Student: The target is a DUF2789 domain-containing protein from Pseudomonadaceae: MEMPIHKLSTLFDQLGLKSDPASIDAFIGSHMLPDGIKVSEAPFWSPSQAALLKEELLDDADWAPIVDELNERLHPRH

The starting antibody Fv is: VH: QVQLVQSGAEVKKPGASVKVSCETSGYTFTHYFISWVRQAPGHGLEWMGWINPLVDTTNYAQKLQGRVTMTTDTSTSTAYMELRSLRSDDTAVYYCARNRLFSYILAYWGQGTLVTVSS VL: DIQMTQSPSSVSASVGDRVTITCRASQGIGNELAWFQHKPGKAPKLLIYAASKLQSGVPSRFSGSGSGTDFTLTISSLQPEDFATYYCQQGWSLPATFGQGTRLEIK

The two are predicted to dock like this:
């Protein structure tokens, strides 16, 4: 699972967030999303962060797995 | 198409500063890092740092910490790199480059700006 | 910092030859490896990213392989315009670091 975990660091850097593993885990633990809310639509993004996630996700299939990984980790249980 | 166009060559004295501009087009400026890289004569490529225009955060190479400032002007889609307290070994061609999305790989490069530092 | 070591430092070859250049990382970098072509007076040009993916507009005679620490750029049939210096770059961690370059000379 090295690629998804490493790619989260670069994704967090791109979003302007702390990107060390502990900070990523803390972010995920404090930003859980309800079922049916996609990560790109989360209320905790700034407008610029939300735009980046929505627009570039739709335009670049290479990033879908990493954003899907973040989306899964932000949803509780399962 | 993605383009990065840099300002022209500069000649500076030791102790002066230089500010190189990098005007971008063909993509959403705030969605990608802009990295700066230099190449001294007879040397390889040296990464100087990046700026994330989304949030205006920077990451500078440790060797240059305290001497370099990277900024952006979103209204003109332009990135800037200022290097202060110039020395003769700062003579190099300076490149701006746009990273790949969510990556530290440098995808599109400017044409380069020669900065010559001589007394 | 992750050091990138290229081999050979230079190579002399003829048009039509198959040329192989290697790059070794000082620690594992997954597939976060790119190859660039750099000609005097011009910007470096991205050829390969993610170790093996061909950048748009790059001729198919260029290919990349490898993962972890050992990576290879191959030019399957050298053309006169391929005279250049080639660099690898790791994209695994900051600072971004480059190989020292491999100068390809046409005989």
């Amino acid at each position: 699972m090295e690629m998804p975990i490493h790619k989260l660091s670069t994704l967090f850097d791109q979003l302007g967030l702390k990107s060390d593993p502990a900070s990523i885990d803390a972010f995920i633990g404090s930003h859980m999303l309800p079922d049916g809310i996609k990560v790109s639509e989360a209320p905790f993004w700034s407008p610029s962060q939300a735009a980046l996630l929505k627009e570039e996700l739709l335009d670049d299939a290479d990033w879908a797995p990493i954003v899907d990984e973040l989306n899964e980790r932000l949803h509780p249980r399962h | 198409q993605v383009q990065l166009v840099q300002s022209g060559a500069e000649v500076k004295k030791p102790g002066a500063s230089v500010k190189v501009s990098c005007e971008t087009s063909g993509y959403t400026f705030t969605h990608y890092f802009i990295s700066w890289v230099r190449q001294a004569p007879g040397h390889g490529l040296e990464w100087m740092g990046w700026i994330n225009p989304l949030v205006d955060t920077t990451n500078y190479a440790q060797k240059l910490q305290g001497r370099v400032t990277m900024t952006t002007d979103t209204s003109t889609s332009t990135a800037y790199m200022e290097l202060r307290s110039l020395r003769s070994d700062d003579t190099a061609v300076y490149y701006c480059a746009r990273n790949r999305l969510f990556s530290y790989i440098l995808a599109y490069w400017g044409q380069g700006t020669l900065v010559t530092v001589s007394s | 910092d992750i050091q990138m070591t290229q081999s050979p430092s230079s190579v002399s070859a003829s048009v039509g030859d198959r040329v192989t250049i290697t790059c070794r990382a000082s620690q594992g970098i997954g597939n976060e490896l790119a190859w660039f072509q750099h000609k005097p007076g011009k910007a470096p040009k991205l050829l390969i990213y993610a170790a093996s993916k061909l950048q748009s507009g790059v001729p198919s005679r260029f290919s990349g392989s490898g993962s972890g620490t050992d990576f290879t750029l191959t030019i399957s049939s050298l053309q006169p315009e391929d005279f250049a210096t080639y660099y690898c770059q790791q994209g695994w961690s900051l600072p971004a670091t480059f190989g020292q370059g491999t100068r390809l000379e046409i005989k």

Tutor: All structures and binding outcomes here are computed, and none is measured.

Student: Is binding enhanced by H:T28N+H:Y104W, numbering each chain sequentially?

Tutor: No, predicted binding is diminished. In the starting design, H:Thr28 grazes target Glu55 and Glu56, while H:Tyr104 rests on target Thr10 and hydrogen-bonds to Asp13. Tryptophan lacks tyrosine's hydroxyl, which may matter, but the variant has no reliable pose to show it.

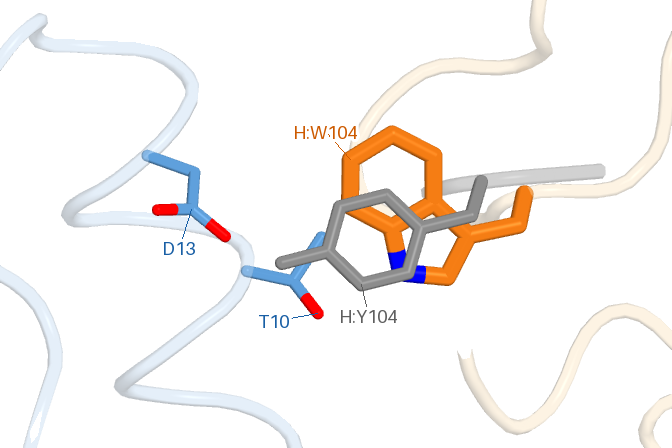
H:Y104W beside Thr10 and Asp13, with the old side chain gray, the new one orange and target residues blue. In every panel, a dashed line is a polar contact in that particular model; only those that persist from model to model count as bonds in the text.

Student: Would H:T28Y+L:G91S disrupt binding?

Tutor: No, it enhances predicted binding and becomes the current lead. H:Tyr28 reaches target Glu55, lying against it and forming a hydrogen bond. L:Ser91 only brushes target Thr10, as glycine brushed His6. Elsewhere, H:Asn99 gains a hydrogen bond to target Gln14. Tyrosine's reach plausibly helps, though the changes share the credit.

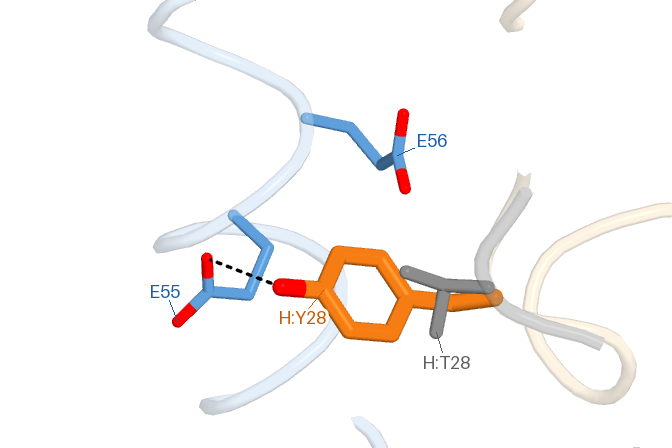
H:T28Y with target Glu55 and Glu56.

Student: True or false: H:Y28T+H:H31F makes it a weaker binder.

Tutor: True, it is predicted to be weaker. Threonine gives up the Glu55 contact. In the first heavy-chain loop, H:Phe31 keeps histidine's backbone bond to target Gln14 but cannot replace its hydrogen bond to Glu56. Neighboring H:Tyr32 loses Glu56 too, suggesting this acidic residue needs polar partners.

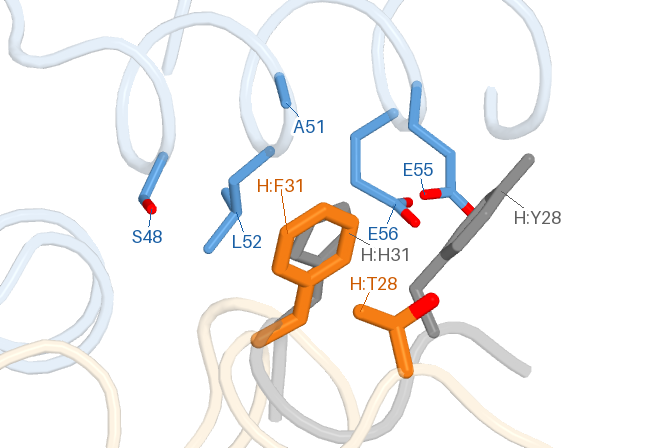
H:H31F and H:Y28T with target Leu52, Glu55 and Glu56.

Student: Would swapping the current lead for H:L101D+L:Y49F improve our hit?

Tutor: No, it is a large predicted setback, with no dependable pose. H:Leu101 sits against target Glu56, Asp60 and Trp63, where an aspartate would probably be repelled. Phenylalanine also removes the hydroxyl of framework residue L:Tyr49, which hydrogen-bonds to target Asp62.

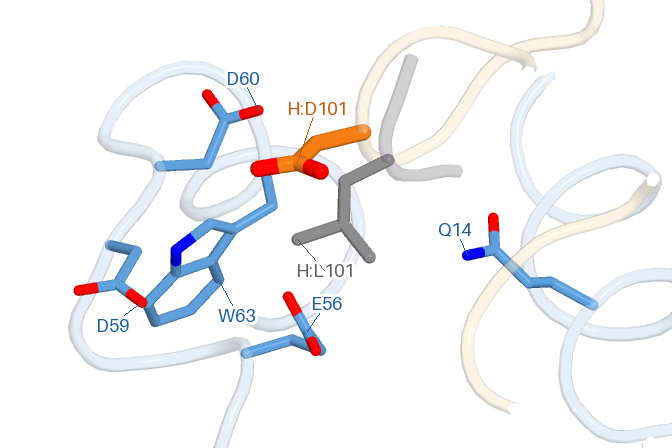
H:L101D laid onto the earlier pose, near target Glu56, Asp60 and Trp63.

Student: If we make H:F33L+H:R100K, do we lose affinity?

Tutor: No, we gain predicted affinity, and this becomes the current lead. H:Phe33 touches target Asp13 and Gln14, whereas leucine keeps only Asp13. H:Arg100 forms salt bridges with target Asp60 and Asp62, whereas lysine merely skims Gln14 and Asp62. These thinner contacts don't explain the gain.

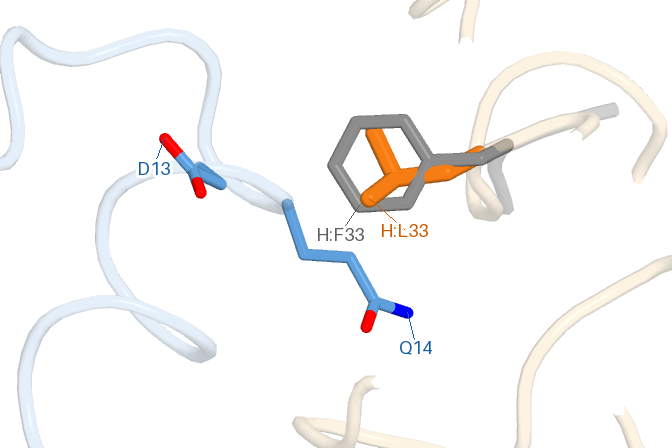
H:F33L with target Asp13 and Gln14.

Student: Is binding enhanced by H:F102S+H:Y104Q?

Tutor: No, predicted binding is sharply diminished, and the pose is uncertain. In the third heavy-chain loop, H:Phe102 nestles among target Leu11, Leu52, Ile66 and Val67, while H:Tyr104 hydrogen-bonds to Ser9 and Asp13. Serine probably leaves that hydrophobic pocket unfilled, and glutamine lacks tyrosine's broad ring.

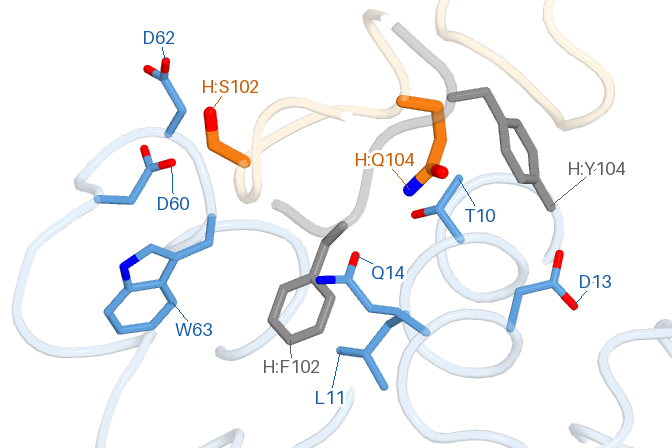
H:F102S and H:Y104Q laid onto the earlier pose, near target Thr10, Leu11, Asp13 and Gln14.

Student: Would H:Y28T+H:H31Y disrupt binding?

Tutor: Yes, modelled binding is badly disrupted. H:Thr28 again has no steady contact. H:Tyr31 hydrogen-bonds to target Glu55 instead of Glu56, and H:Asn99 loses its bond to Gln14. The larger ring may fit less well than histidine.

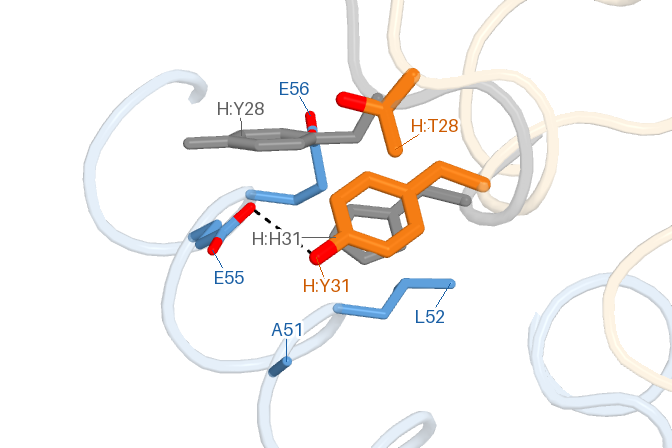
H:H31Y and H:Y28T with target Leu52, Glu55 and Glu56.

Student: True or false: H:N52I makes it a weaker binder.

Tutor: True, it is predicted to be far weaker, with no trustworthy pose. H:Asn52, in the second heavy-chain loop, hydrogen-bonds to the backbone of target Asp13 and Gln14. Isoleucine's side chain cannot, so this lone change suggests those bonds are important.

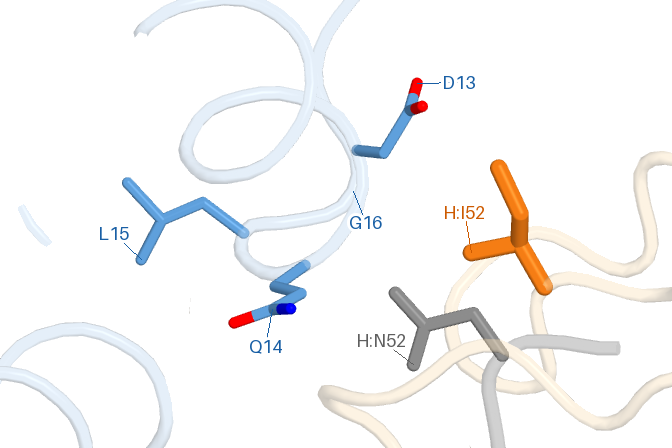
H:N52I with target Asp13, Gln14, Leu15 and Gly16.

Student: Would replacing the current lead with H:H31Y+H:Y32H improve our hit?

Tutor: No, the prediction is a major setback. H:His31 and H:Tyr32 both hydrogen-bond to target Glu56, and neither replacement does. H:Tyr31 still lies against Leu52 and Glu55, but H:His32 only grazes Gln14. The order of the two rings seems to matter.

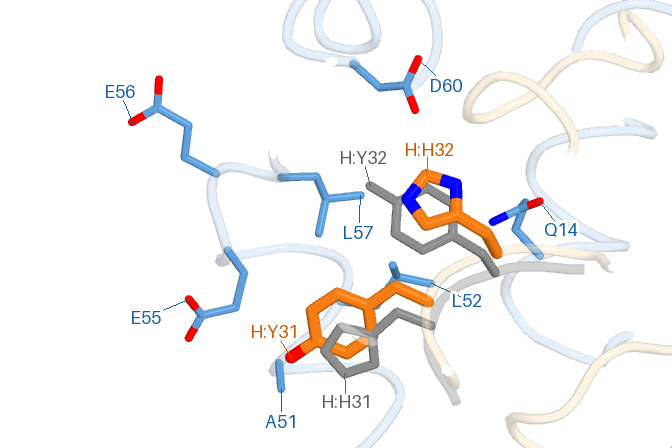
H:H31Y and H:Y32H with target Gln14, Leu52, Glu55 and Glu56.

Student: If we make H:H31M+L:E32T, do we lose affinity?

Tutor: Yes, predicted affinity falls steeply, and the pose is unresolved. Methionine cannot donate histidine's hydrogen bond to target Glu56. Threonine removes a negative charge near target Lys7, although L:Glu32 hardly touches it in the current lead. Either could contribute.

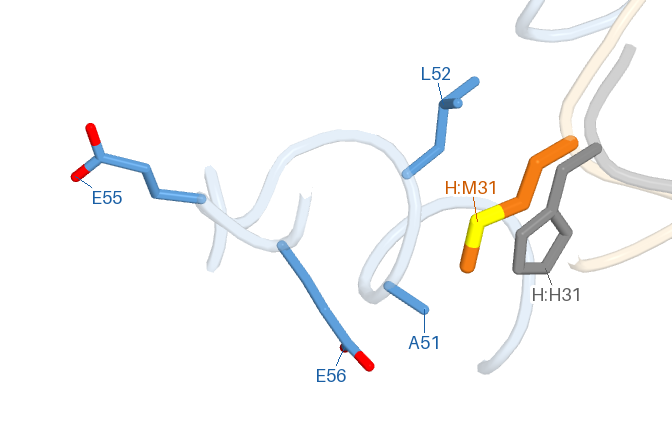
H:H31M with target Leu52, Glu55 and Glu56.

Student: Is binding enhanced by L:W92H?

Tutor: No, it is predicted to be diminished. L:Trp92, in the third light-chain loop, leans on target His6. Histidine trades that for a backbone hydrogen bond with Lys7, and H:Asn99 loses its Gln14 bond. The broader ring seems worth more here.

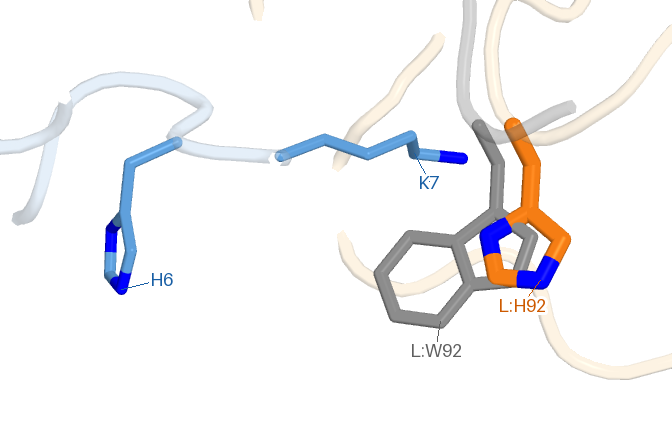
L:W92H with target His6 and Lys7.

Student: Would H:L54P+H:Y104S disrupt binding?

Tutor: Yes, severely in the prediction, which finds no convincing pose. H:Leu54 covers target Leu15 and Ser48, and proline is shorter and constrains the backbone. Serine keeps a hydroxyl but probably cannot reach target Ser9 and Asp13 as H:Tyr104 does.

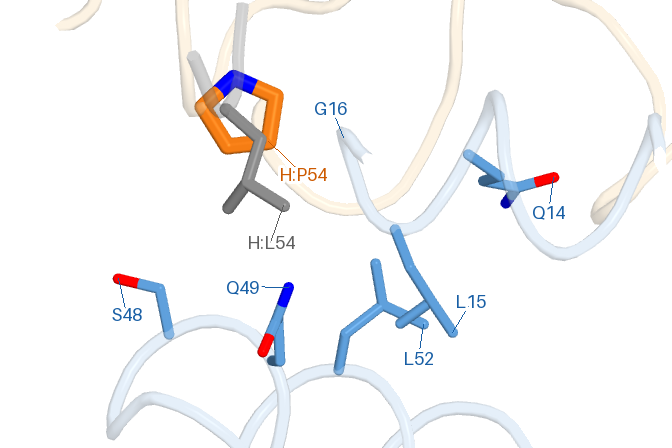
H:L54P laid onto the earlier pose, near target Leu15, Ser48 and Leu52.

Student: True or false: H:Y28F+H:Y32N makes it a weaker binder.

Tutor: True, computed binding is much weaker. H:Phe28 only brushes target Glu55, where tyrosine sits snugly. H:Asn32 gives up tyrosine's hydrogen bond to Glu56 and just skims Gln14. Like histidine before it, asparagine may be too short.

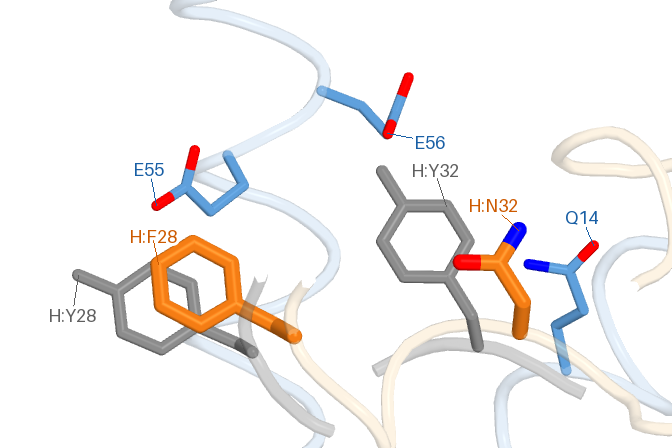
H:Y32N and H:Y28F with target Gln14, Glu55 and Glu56.

Student: Would swapping the current lead for H:H31Y+H:F102Y improve our hit?

Tutor: No, it is a large predicted setback. H:Tyr102 keeps phenylalanine's contacts and adds target Trp63, but H:Tyr31 and H:Tyr32 are both without Glu56 contacts. That echoes the other H:Tyr31 variants, though burying a hydroxyl in the hydrophobic pocket could also cost something.

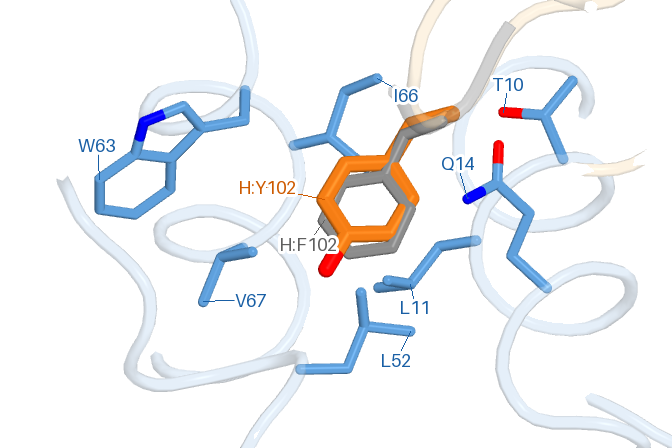
H:F102Y with target Leu11, Leu52, Trp63, Ile66 and Val67.

Student: If we make L:L94D, do we lose affinity?

Tutor: No, predicted affinity rises, making this the current lead. L:Leu94 scarcely meets target Asp13, and aspartate puts a like charge near it, which is normally unfavorable. H:Leu33 gains contact with target Gln14, but the contacts offer no clear explanation.

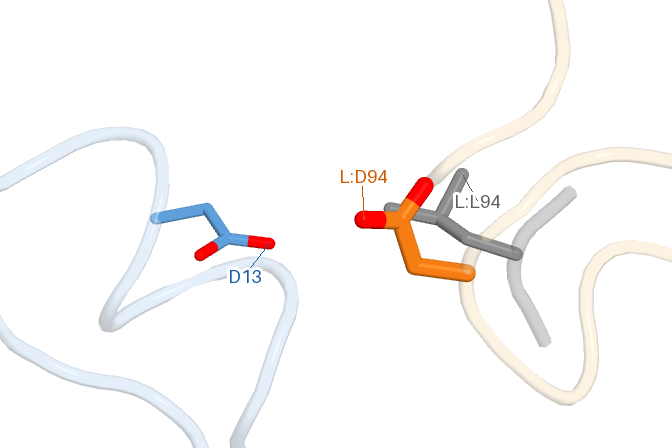
L:L94D with target Asp13.

Student: Is binding enhanced by L:E32W+L:Y49N?

Tutor: No, predicted binding is greatly diminished, with no secure pose. In the current lead, L:Glu32 forms a salt bridge with target Lys7, and L:Tyr49 hydrogen-bonds to Asp62. Tryptophan removes the charge and asparagine shortens the reach, so both links are probably lost.

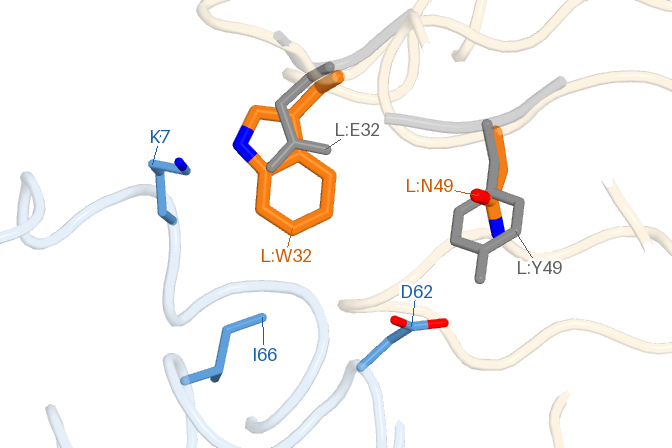
L:E32W and L:Y49N laid onto the earlier pose, near target Lys7, Asp62 and Ile66.

Student: Which design is best overall?

Tutor: The one carrying H:T28Y+H:F33L+H:R100K+L:G91S+L:L94D, which has a confidently modelled interface and is predicted to bind far better than the start: VH: QVQLVQSGAEVKKPGASVKVSCETSGYYFTHYLISWVRQAPGHGLEWMGWINPLVDTTNYAQKLQGRVTMTTDTSTSTAYMELRSLRSDDTAVYYCARNKLFSYILAYWGQGTLVTVSS VL: DIQMTQSPSSVSASVGDRVTITCRASQGIGNELAWFQHKPGKAPKLLIYAASKLQSGVPSRFSGSGSGTDFTLTISSLQPEDFATYYCQQSWSDPATFGQGTRLEIK

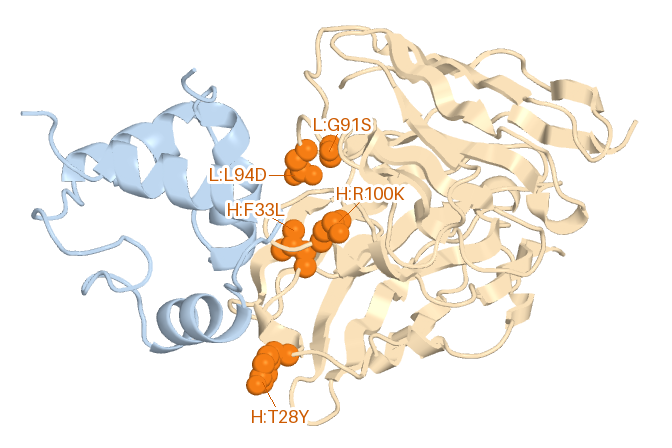
The final complex, with the target pale blue, the binder pale orange and side chains that differ from the start as orange spheres.

Student: What does this target want from a binder?

Tutor: The predictions favor a hydrophobic anchor surrounded by well-placed polar partners. H:Phe102 fills the pocket by target Leu11 and Leu52, and H:Leu54 covers Leu15. H:Asn52 bonds to the backbone of target Asp13 and Gln14, and H:Tyr104 reaches Ser9 and Asp13.

The target's acidic residues suit hydrogen-bond donors and positive charges: H:His31 and H:Tyr32 at Glu56, and L:Tyr49, L:Lys53 and H:Lys100 at Asp62. H:Tyr28 lies against Glu55. Target Lys7 suits the acidic L:Glu32, and His6 the broad ring of L:Trp92.

The predictions argue against shrinking these aromatics, replacing H:His31 with a larger ring, making H:Asn52 hydrophobic or putting an acid at H:Leu101. Most of this rests on paired changes, so the clearest single-position evidence is for keeping H:Asn52 and L:Trp92, and for the unexplained benefit of L:Asp94.